# Interface mutations in a minibinder against galactoside O-acetyltransferase

The target was galactoside O-acetyltransferase, represented by this sequence: MLDSKIRLENFDSGKGYSKGANYLTIVGWYVIKWLFFLTSVPYPSGLKVFLLKLFGAKAGKGIIIKPKVNIHMPWRIEIGDYAWIGEEVFILNFEQVTIGNNVCISQRAFLCGGNHDYLDPGFMYRNGPIVVRDGAWVGASCFIGPNVVIGIDAVVSAGSVVTKSVSANGIYKGNPAEFVKKRWD

The starting minibinder had this sequence: GFPDITPDMPPLEQRVRFLELFARDPEGRRFWEAFLRALGFSPEAREALDEMLPEILEWAREALR

Predicted structure:
Amino acid sequence: MLDSKIRLENFDSGKGYSKGANYLTIVGWYVIKWLFFLTSVPYPSGLKVFLLKLFGAKAGKGIIIKPKVNIHMPWRIEIGDYAWIGEEVFILNFEQVTIGNNVCISQRAFLCGGNHDYLDPGFMYRNGPIVVRDGAWVGASCFIGPNVVIGIDAVVSAGSVVTKSVSANGIYKGNPAEFVKKRWD
Amino acid sequence: GFPDITPDMPPLEQRVRFLELFARDPEGRRFWEAFLRALGFSPEAREALDEMLPEILEWAREALR
Repeated sequence: MLDSKIRLENFDSGKGYSKGANYLTIVGWYVIKWLFFLTSVPYPSGLKVFLLKLFGAKAGKGIIIKPKVNIHMPWRIEIGDYAWIGEEVFILNFEQVTIGNNVCISQRAFLCGGNHDYLDPGFMYRNGPIVVRDGAWVGASCFIGPNVVIGIDAVVSAGSVVTKSVSANGIYKGNPAEFVKKRWD
Repeated sequence: GFPDITPDMPPLEQRVRFLELFARDPEGRRFWEAFLRALGFSPEAREALDEMLPEILEWAREALR
């Protein structure tokens, strides 16, 4: 190699990744998402949950979804009862994302289920699921990486970068996020 | 006629005009119904969403004000 080892022309988007839906569903979701989700219009959360379910999501009751929430693949998301999904939250769910009951995901949080293998010259996908367990609070502008479990009642402070699972009842902060203290005694 | 939708108009206005097309214009409404059918939605789901269109328009138009 004269300069660099990376060869993006050799990237195979079909390896380590599937869309999980047919072409019409994918295009249809982009249209519906553009009309009703990626807008400042505060459409009722019930409409948004109904649309998610039409595209294969599993969703409980009492869910709040704020404007400009971007969910990449509704057929790969579960959202529990009384979850709050804040404005401009981005859920890049190349693999399953599971949000438990009474979870709050604050504004501009990024649940990023996608990654690449930086040691692969072909830059192949290294995606993984994300689980946010019951009662957890993901603070504003947090990054949550693939293969992360946010434990029951855990808190991730605003602006944190979480690349490893966090314990139930723990408060975590920083980049990388580190344990600070227990939430409940 | 129905006003043209152009790429340079504000994004919220574009959305409102598309929704008006789907709800009010006979050909636009036929395309909307065909779109939902092509997605494979049940008759009940298609009817429910179609019945929501007037309320959806009200929400969208209020946001323009």

All structures and outcomes described here are model predictions, and none was measured experimentally.

## Helix 3 and neighbouring contacts

The first variant introduced Q14M, I56T and A60M into the starting design, which served as the reference. Binder Q14, in helix 1, had rested against target W34. In helix 3, I56 had sat among target F36, Y43 and L47, while A60 had only grazed target V41 and Y43. Predicted binding was greatly reduced, and the binder could not be placed reliably. A smaller, polar threonine may have suited the hydrophobic surroundings of position 56 poorly, although its effect was not isolated.

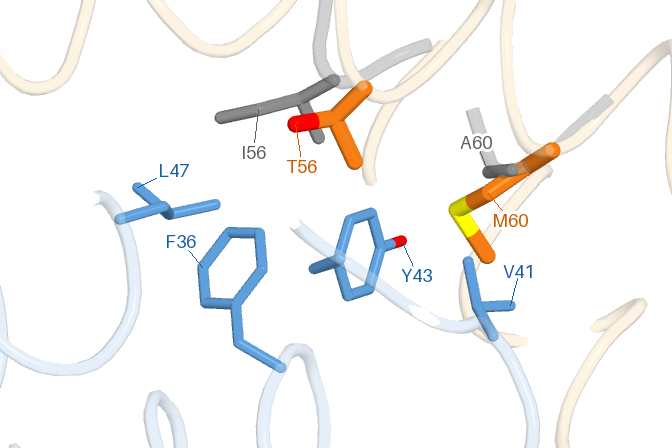
I56T and A60M overlaid on the reference pose, with old side chains in gray, new ones in orange and target F36, V41, Y43 and L47 in blue. In every panel, a dashed line is a polar contact in that particular model; the discussion ignores those that don't recur across predictions.

The next variant combined F41W, M52I and I56W. Binder F41, in the loop before helix 3, had contacted target L54 and F55, M52 had met target F50, and I56 had occupied the site beside target F36. The modelled interaction became much weaker, with no dependable binding geometry. Two tryptophans may have been too bulky, but the branched isoleucine could also have contributed.

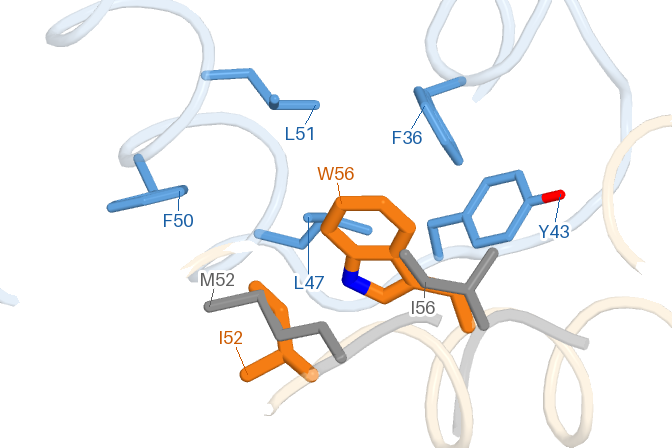
I56W and M52I beside target F36, Y43, L47, F50 and L51.

## Helix 1 and the target backbone

Binder R15 had formed hydrogen bonds to the backbone of target W34 and L38 while lying against W34 and T39. R15Y was tested with F41G, at the loop contact with target L54 and F55, and A48L, at a helix 3 position that had brushed target F50. Predicted binding fell sharply, and the binder's placement became uncertain. Losing either the arginine's hydrogen bonds or the phenylalanine's ring was a plausible cause.

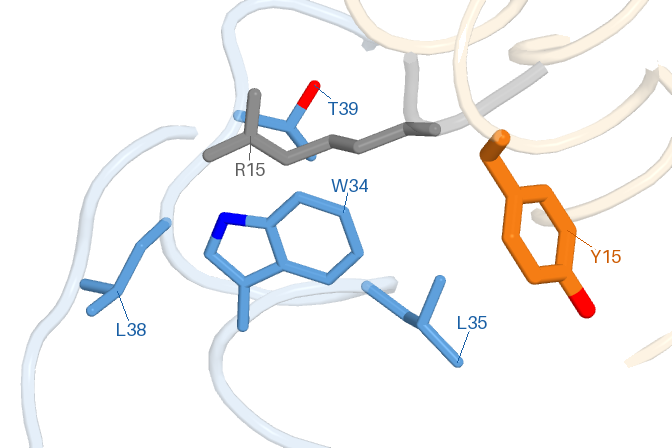
R15Y overlaid on the reference pose, with target W34, L35, L38 and T39.

R15F altered the same backbone contact, accompanied by M52F opposite target F50 and A60R at the fringe of target V41 and Y43. This combination gave a far weaker modelled interaction. No credible complex emerged, and the loss could not be apportioned among the mutations.

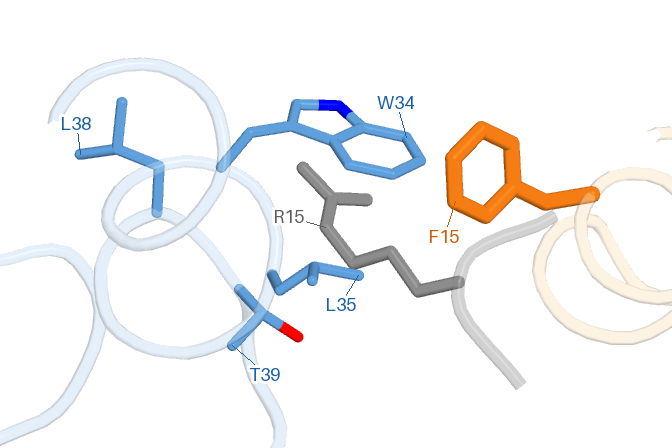
R15F superimposed on the reference pose, near target W34, L35, L38 and T39.

R15W alone then replaced the arginine beside target W34, L38 and T39. Predicted binding was severely reduced, and the binder had no well-defined position on the target. Here a single mutation was responsible. Arginine's flexible chain ends in several hydrogen-bond donors suited to backbone carbonyls, an arrangement that a rigid aromatic group probably could not reproduce.

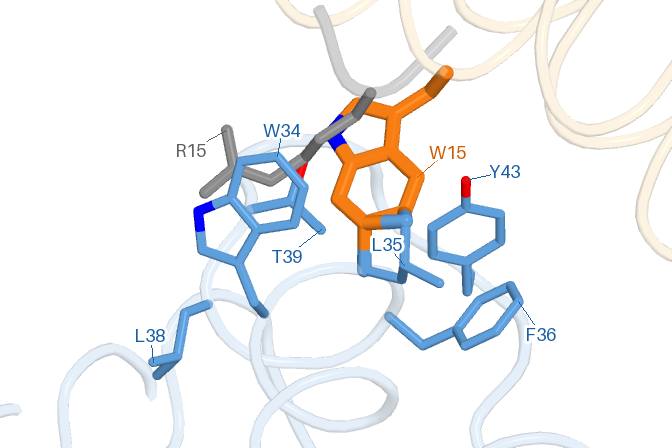
R15W among target W34, L35, F36, L38, T39 and Y43.

## Helix 2 and the adjoining loop

F35L changed a helix 2 residue that had covered target G28, V31 and I32. The modelled interaction got weaker. The leucine made no persistent contact with the target. Because glycine lacks a side chain, target G28 probably left a hollow in its helix that phenylalanine could reach and the shorter leucine could not.

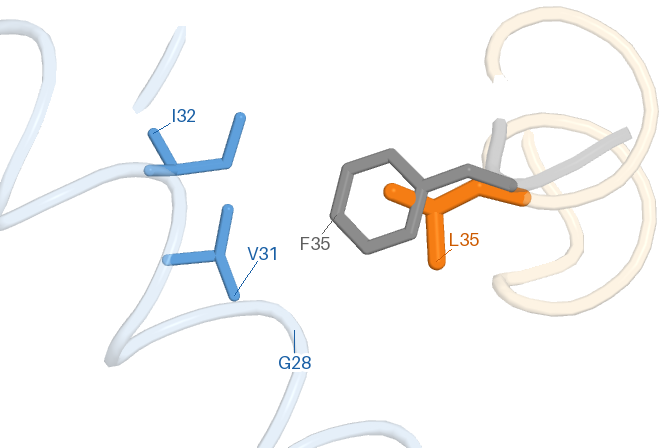
F35L opposite target G28, V31 and I32.

Another variant carried F18M, L39A and E51R. Binder F18, in helix 1, had leaned on target W34, and L39, in helix 2, had touched target L24, G28 and F55, whereas E51 in helix 3 had no regular partner. A large reduction in predicted binding followed, leaving no trustworthy pose. The simultaneous loss of aromatic and aliphatic packing was a likely explanation.

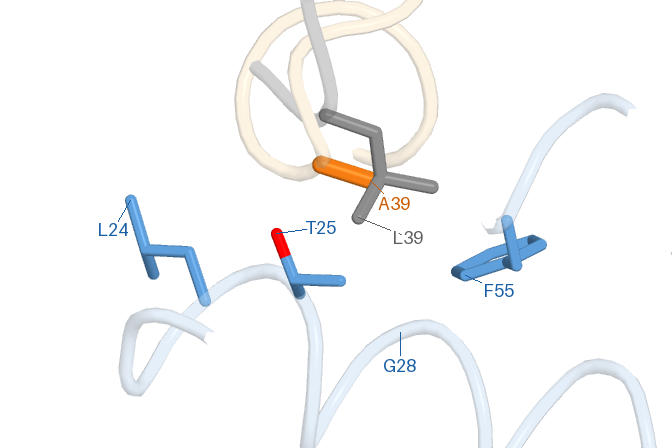
L39A with target L24, T25, G28 and F55.

F41L on its own changed the loop residue that had bridged target L54 and F55. Predicted binding was reduced. The leucine still reached L54 but no longer met F55, suggesting that hydrophobicity alone was insufficient and that the ring's reach or aromatic character mattered.

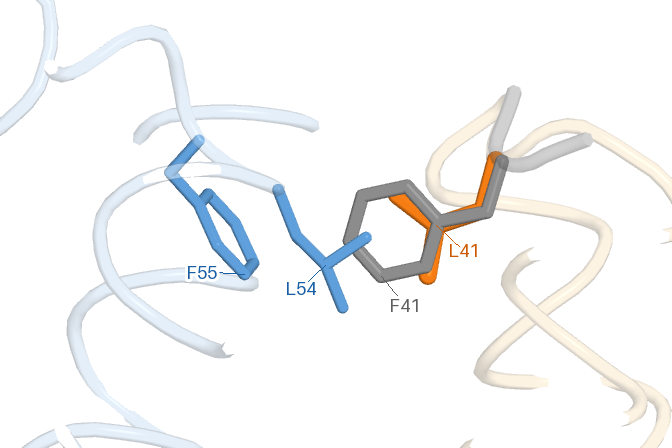
F41L next to target L54 and F55.

F35Y and L39M altered the helix 2 residues that had converged on target G28, while L49K replaced a helix 3 leucine lying against target F50 and L51. Together they weakened the modelled interaction greatly, and no reliable arrangement was found. Burying a charge at position 49 or a hydroxyl at position 35 may have been costly on such a nonpolar surface.

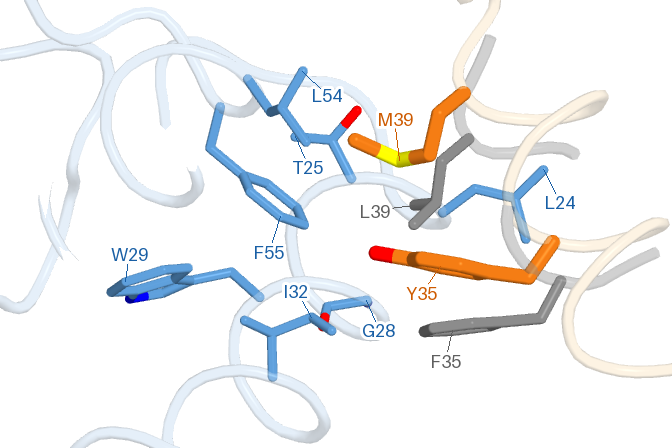
L39M and F35Y overlaid on the reference pose, with target L24, T25, G28, W29, I32, L54 and F55.

## Helix 3 along target P42 to L54

W32Y, I56A and W59K were introduced together. Binder W32, in helix 2, had contacted target I32; I56 had met target F36, Y43 and L47; and W59 had lain across target loop residues P42, Y43 and P44. Predicted binding dropped steeply, and the complex was poorly defined. Each mutation removed nonpolar surface, so any of them could have contributed.

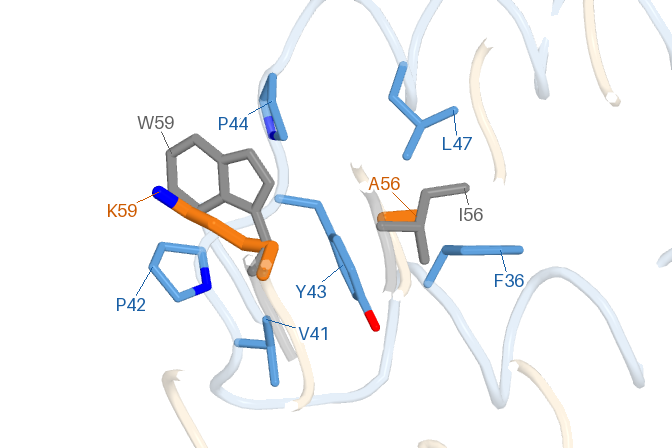
W59K and I56A with target F36, V41, P42, Y43, P44 and L47.

W59M alone replaced the tryptophan on target P42, Y43 and P44. The modelled interaction became much stronger, and this variant became the reference. Methionine kept the same loop partners. Elsewhere, binder A45 gained contact with target L54, while binder L19 and A63 lost contact with target L35 and V41, respectively. A slimmer, flexible side chain that remained hydrophobic, unlike lysine, may have let helix 3 settle more favorably along the target.

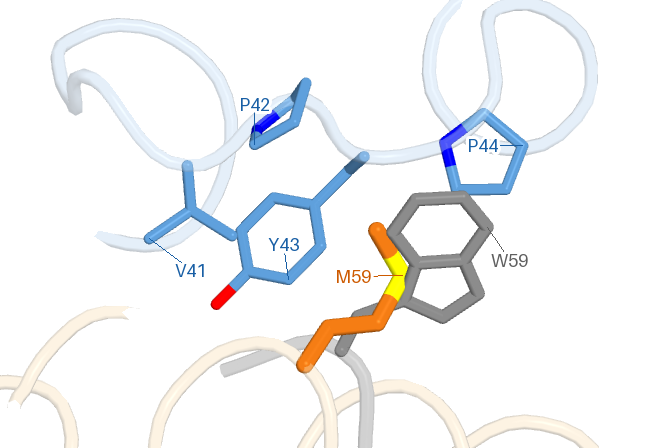
W59M against target V41, P42, Y43 and P44.

On the W59M background, M52Y changed a residue that now touched both L47 and F50 of the target. Predicted binding was essentially unchanged, and the mutation was not retained. Tyrosine lay against L47 and hydrogen-bonded to its backbone but gave up F50, while binder M59 picked up target V41. These gains and losses may have roughly cancelled.

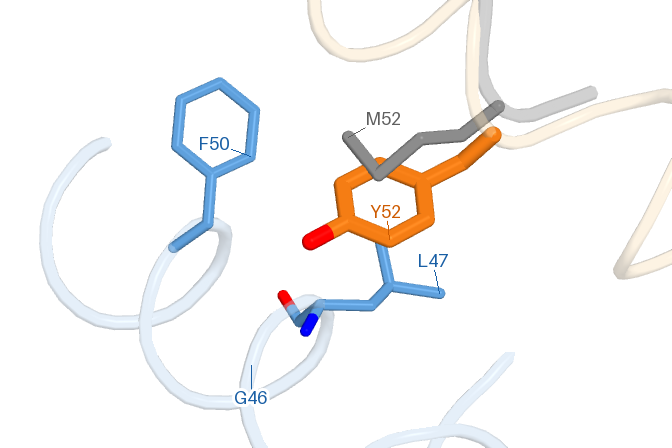
M52Y beside target G46, L47 and F50.

I56L exchanged the isoleucine among target F36, Y43 and L47 for its isomer. Predicted binding improved, so the reference now carried W59M and I56L. Leucine had the same partners, and binder A48 lost its contact with target F50, so the contacts alone did not explain the gain. Leucine's greater helix propensity, or a better fit at the same volume, may have been responsible.

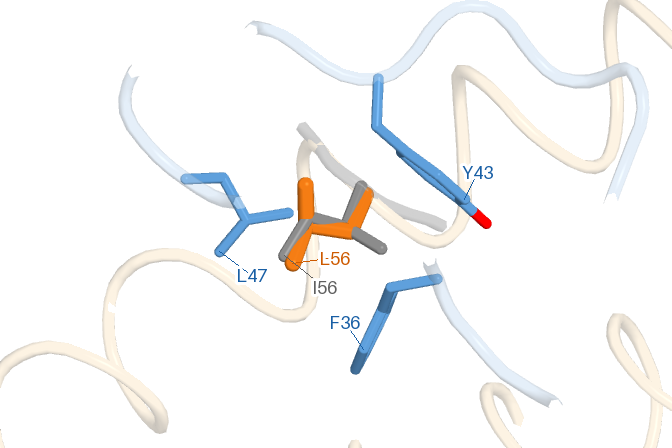
I56L among target F36, Y43 and L47.

A45M lengthened a small helix 3 side chain that had rested on target L54. The result was a weaker modelled interaction. Methionine still touched L54 and found no additional partner, suggesting that the extra bulk hindered the close approach allowed by alanine.

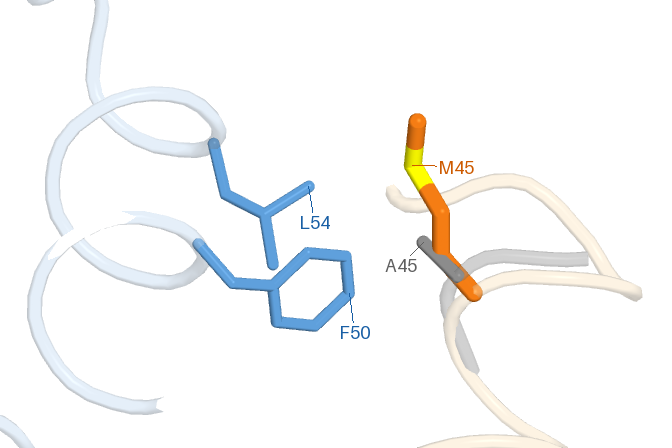
A45M near target F50 and L54.

## Helices 1 and 2 and the N-terminal loop

G1S, R15H and L39A were combined next. Binder G1 had no lasting target contact, and L39 had touched target L24, G28 and F55. Binder R15 had bonded to the backbone of target W34 and L38 and lain against W34, L35 and T39. Predicted binding was reduced. Histidine instead hydrogen-bonded to target Y43 and the L35 backbone, while alanine scarcely reached the leucine's former partners. Binder W32 shifted from target I32 to L35, and binder F22 and F41 gained target L35 and I32, respectively. Binder Q14 lost target W34, and binder L49 lost target F50. The rearranged contacts apparently did not make up for the original ones, although no single mutation could be blamed.

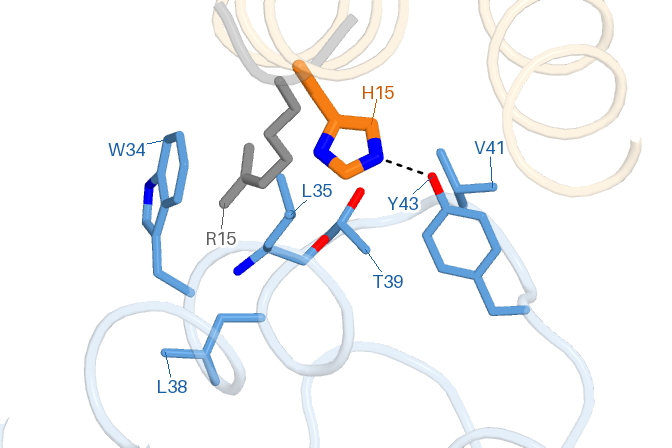
R15H with target W34, L35, L38, T39, V41 and Y43.

A34G removed a methyl group from a helix 2 position with no consistent target partner. The modelled interaction stayed about as strong, and the reference was kept. Glycine likewise did not engage the target, and any cost to helix stability appeared small.

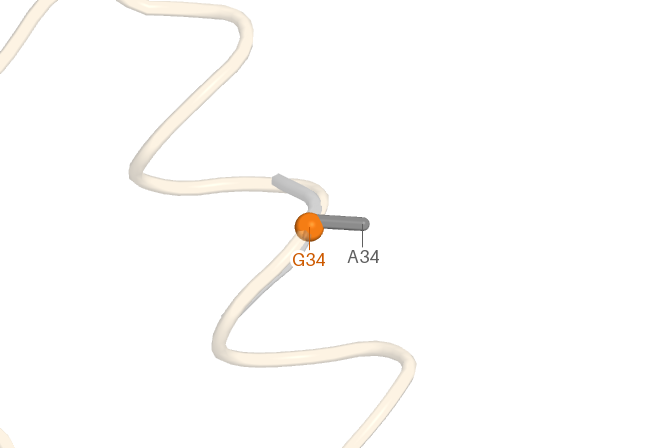
A34G, with no target residue close enough to draw.

V16A shortened a helix 1 residue that had also lacked a stable contact. It made no appreciable difference to predicted binding and was not adopted at this step. Alanine remained outside the interface, which probably explained the tolerance.

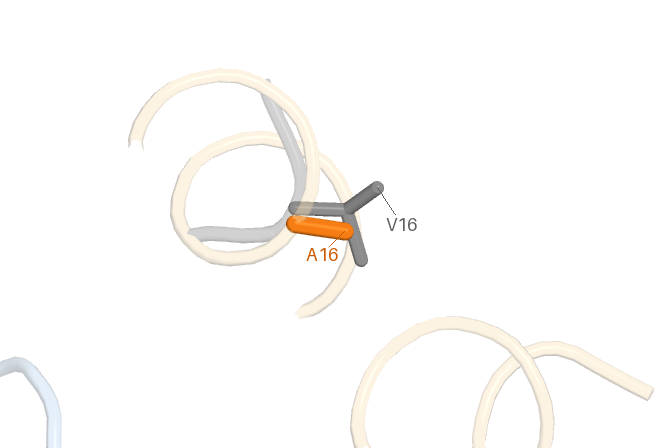
V16A, with no target residue within drawing range.

P3E, in the N-terminal loop, was combined with V16A and R24Y in helix 1. None of the original residues had engaged the target consistently. Predicted binding improved, and all three mutations entered the reference. The new residues formed no persistent target contacts either, leaving the gain without a direct interface explanation. Since V16A alone had been neutral, P3E, R24Y or the combination may have acted through the binder's conformation or charge.

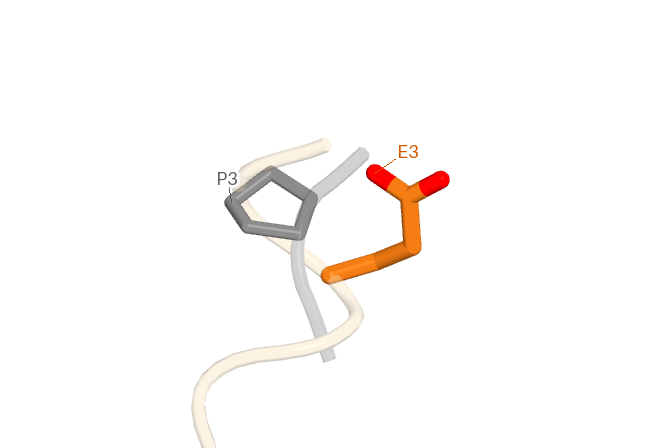
P3E, with no target residue near enough to be shown.

## What the target surface favored

The best design carried P3E, V16A, R24Y, I56L and W59M. Its predicted binding was greatly improved over that of the starting design, and its interface was modelled with confidence.

Its sequence was: GFEDITPDMPPLEQRARFLELFAYDPEGRRFWEAFLRALGFSPEAREALDEMLPELLEMAREALR

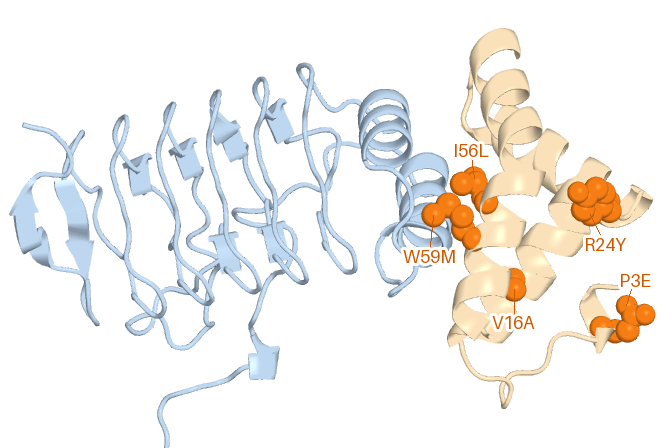
The whole final complex, with the target in pale blue, the binder in pale orange and the side chains changed by P3E, V16A, R24Y, I56L and W59M as orange spheres.

The predictions favored a broad hydrophobic face with a polar anchor. That anchor was binder R15, hydrogen-bonded to the backbone of target W34 and L38 and flanked by binder Q14 and F18 on target W34. Phenylalanine was preferred to leucine both at position 35, over target G28, V31 and I32, and at position 41, across target L54 and F55. Binder L19, W32, L39 and L49 extended the nonpolar face, although none was mutated in isolation.

Along helix 3, the predictions favored nonpolar side chains of modest size: alanine at 45 against target L54, leucine at 56 among target F36, Y43 and L47, and above all methionine at 59 against target Y43 and P44. Position 52 accepted methionine or tyrosine. The predictions argued against aromatic replacements for binder R15, shortening either phenylalanine to leucine, and adding bulk at position 45. Less certainly, because the evidence came from combined mutations, they also disfavored truncating binder L39, placing lysine at 49 or 59, and putting a small, polar or very large residue at 56.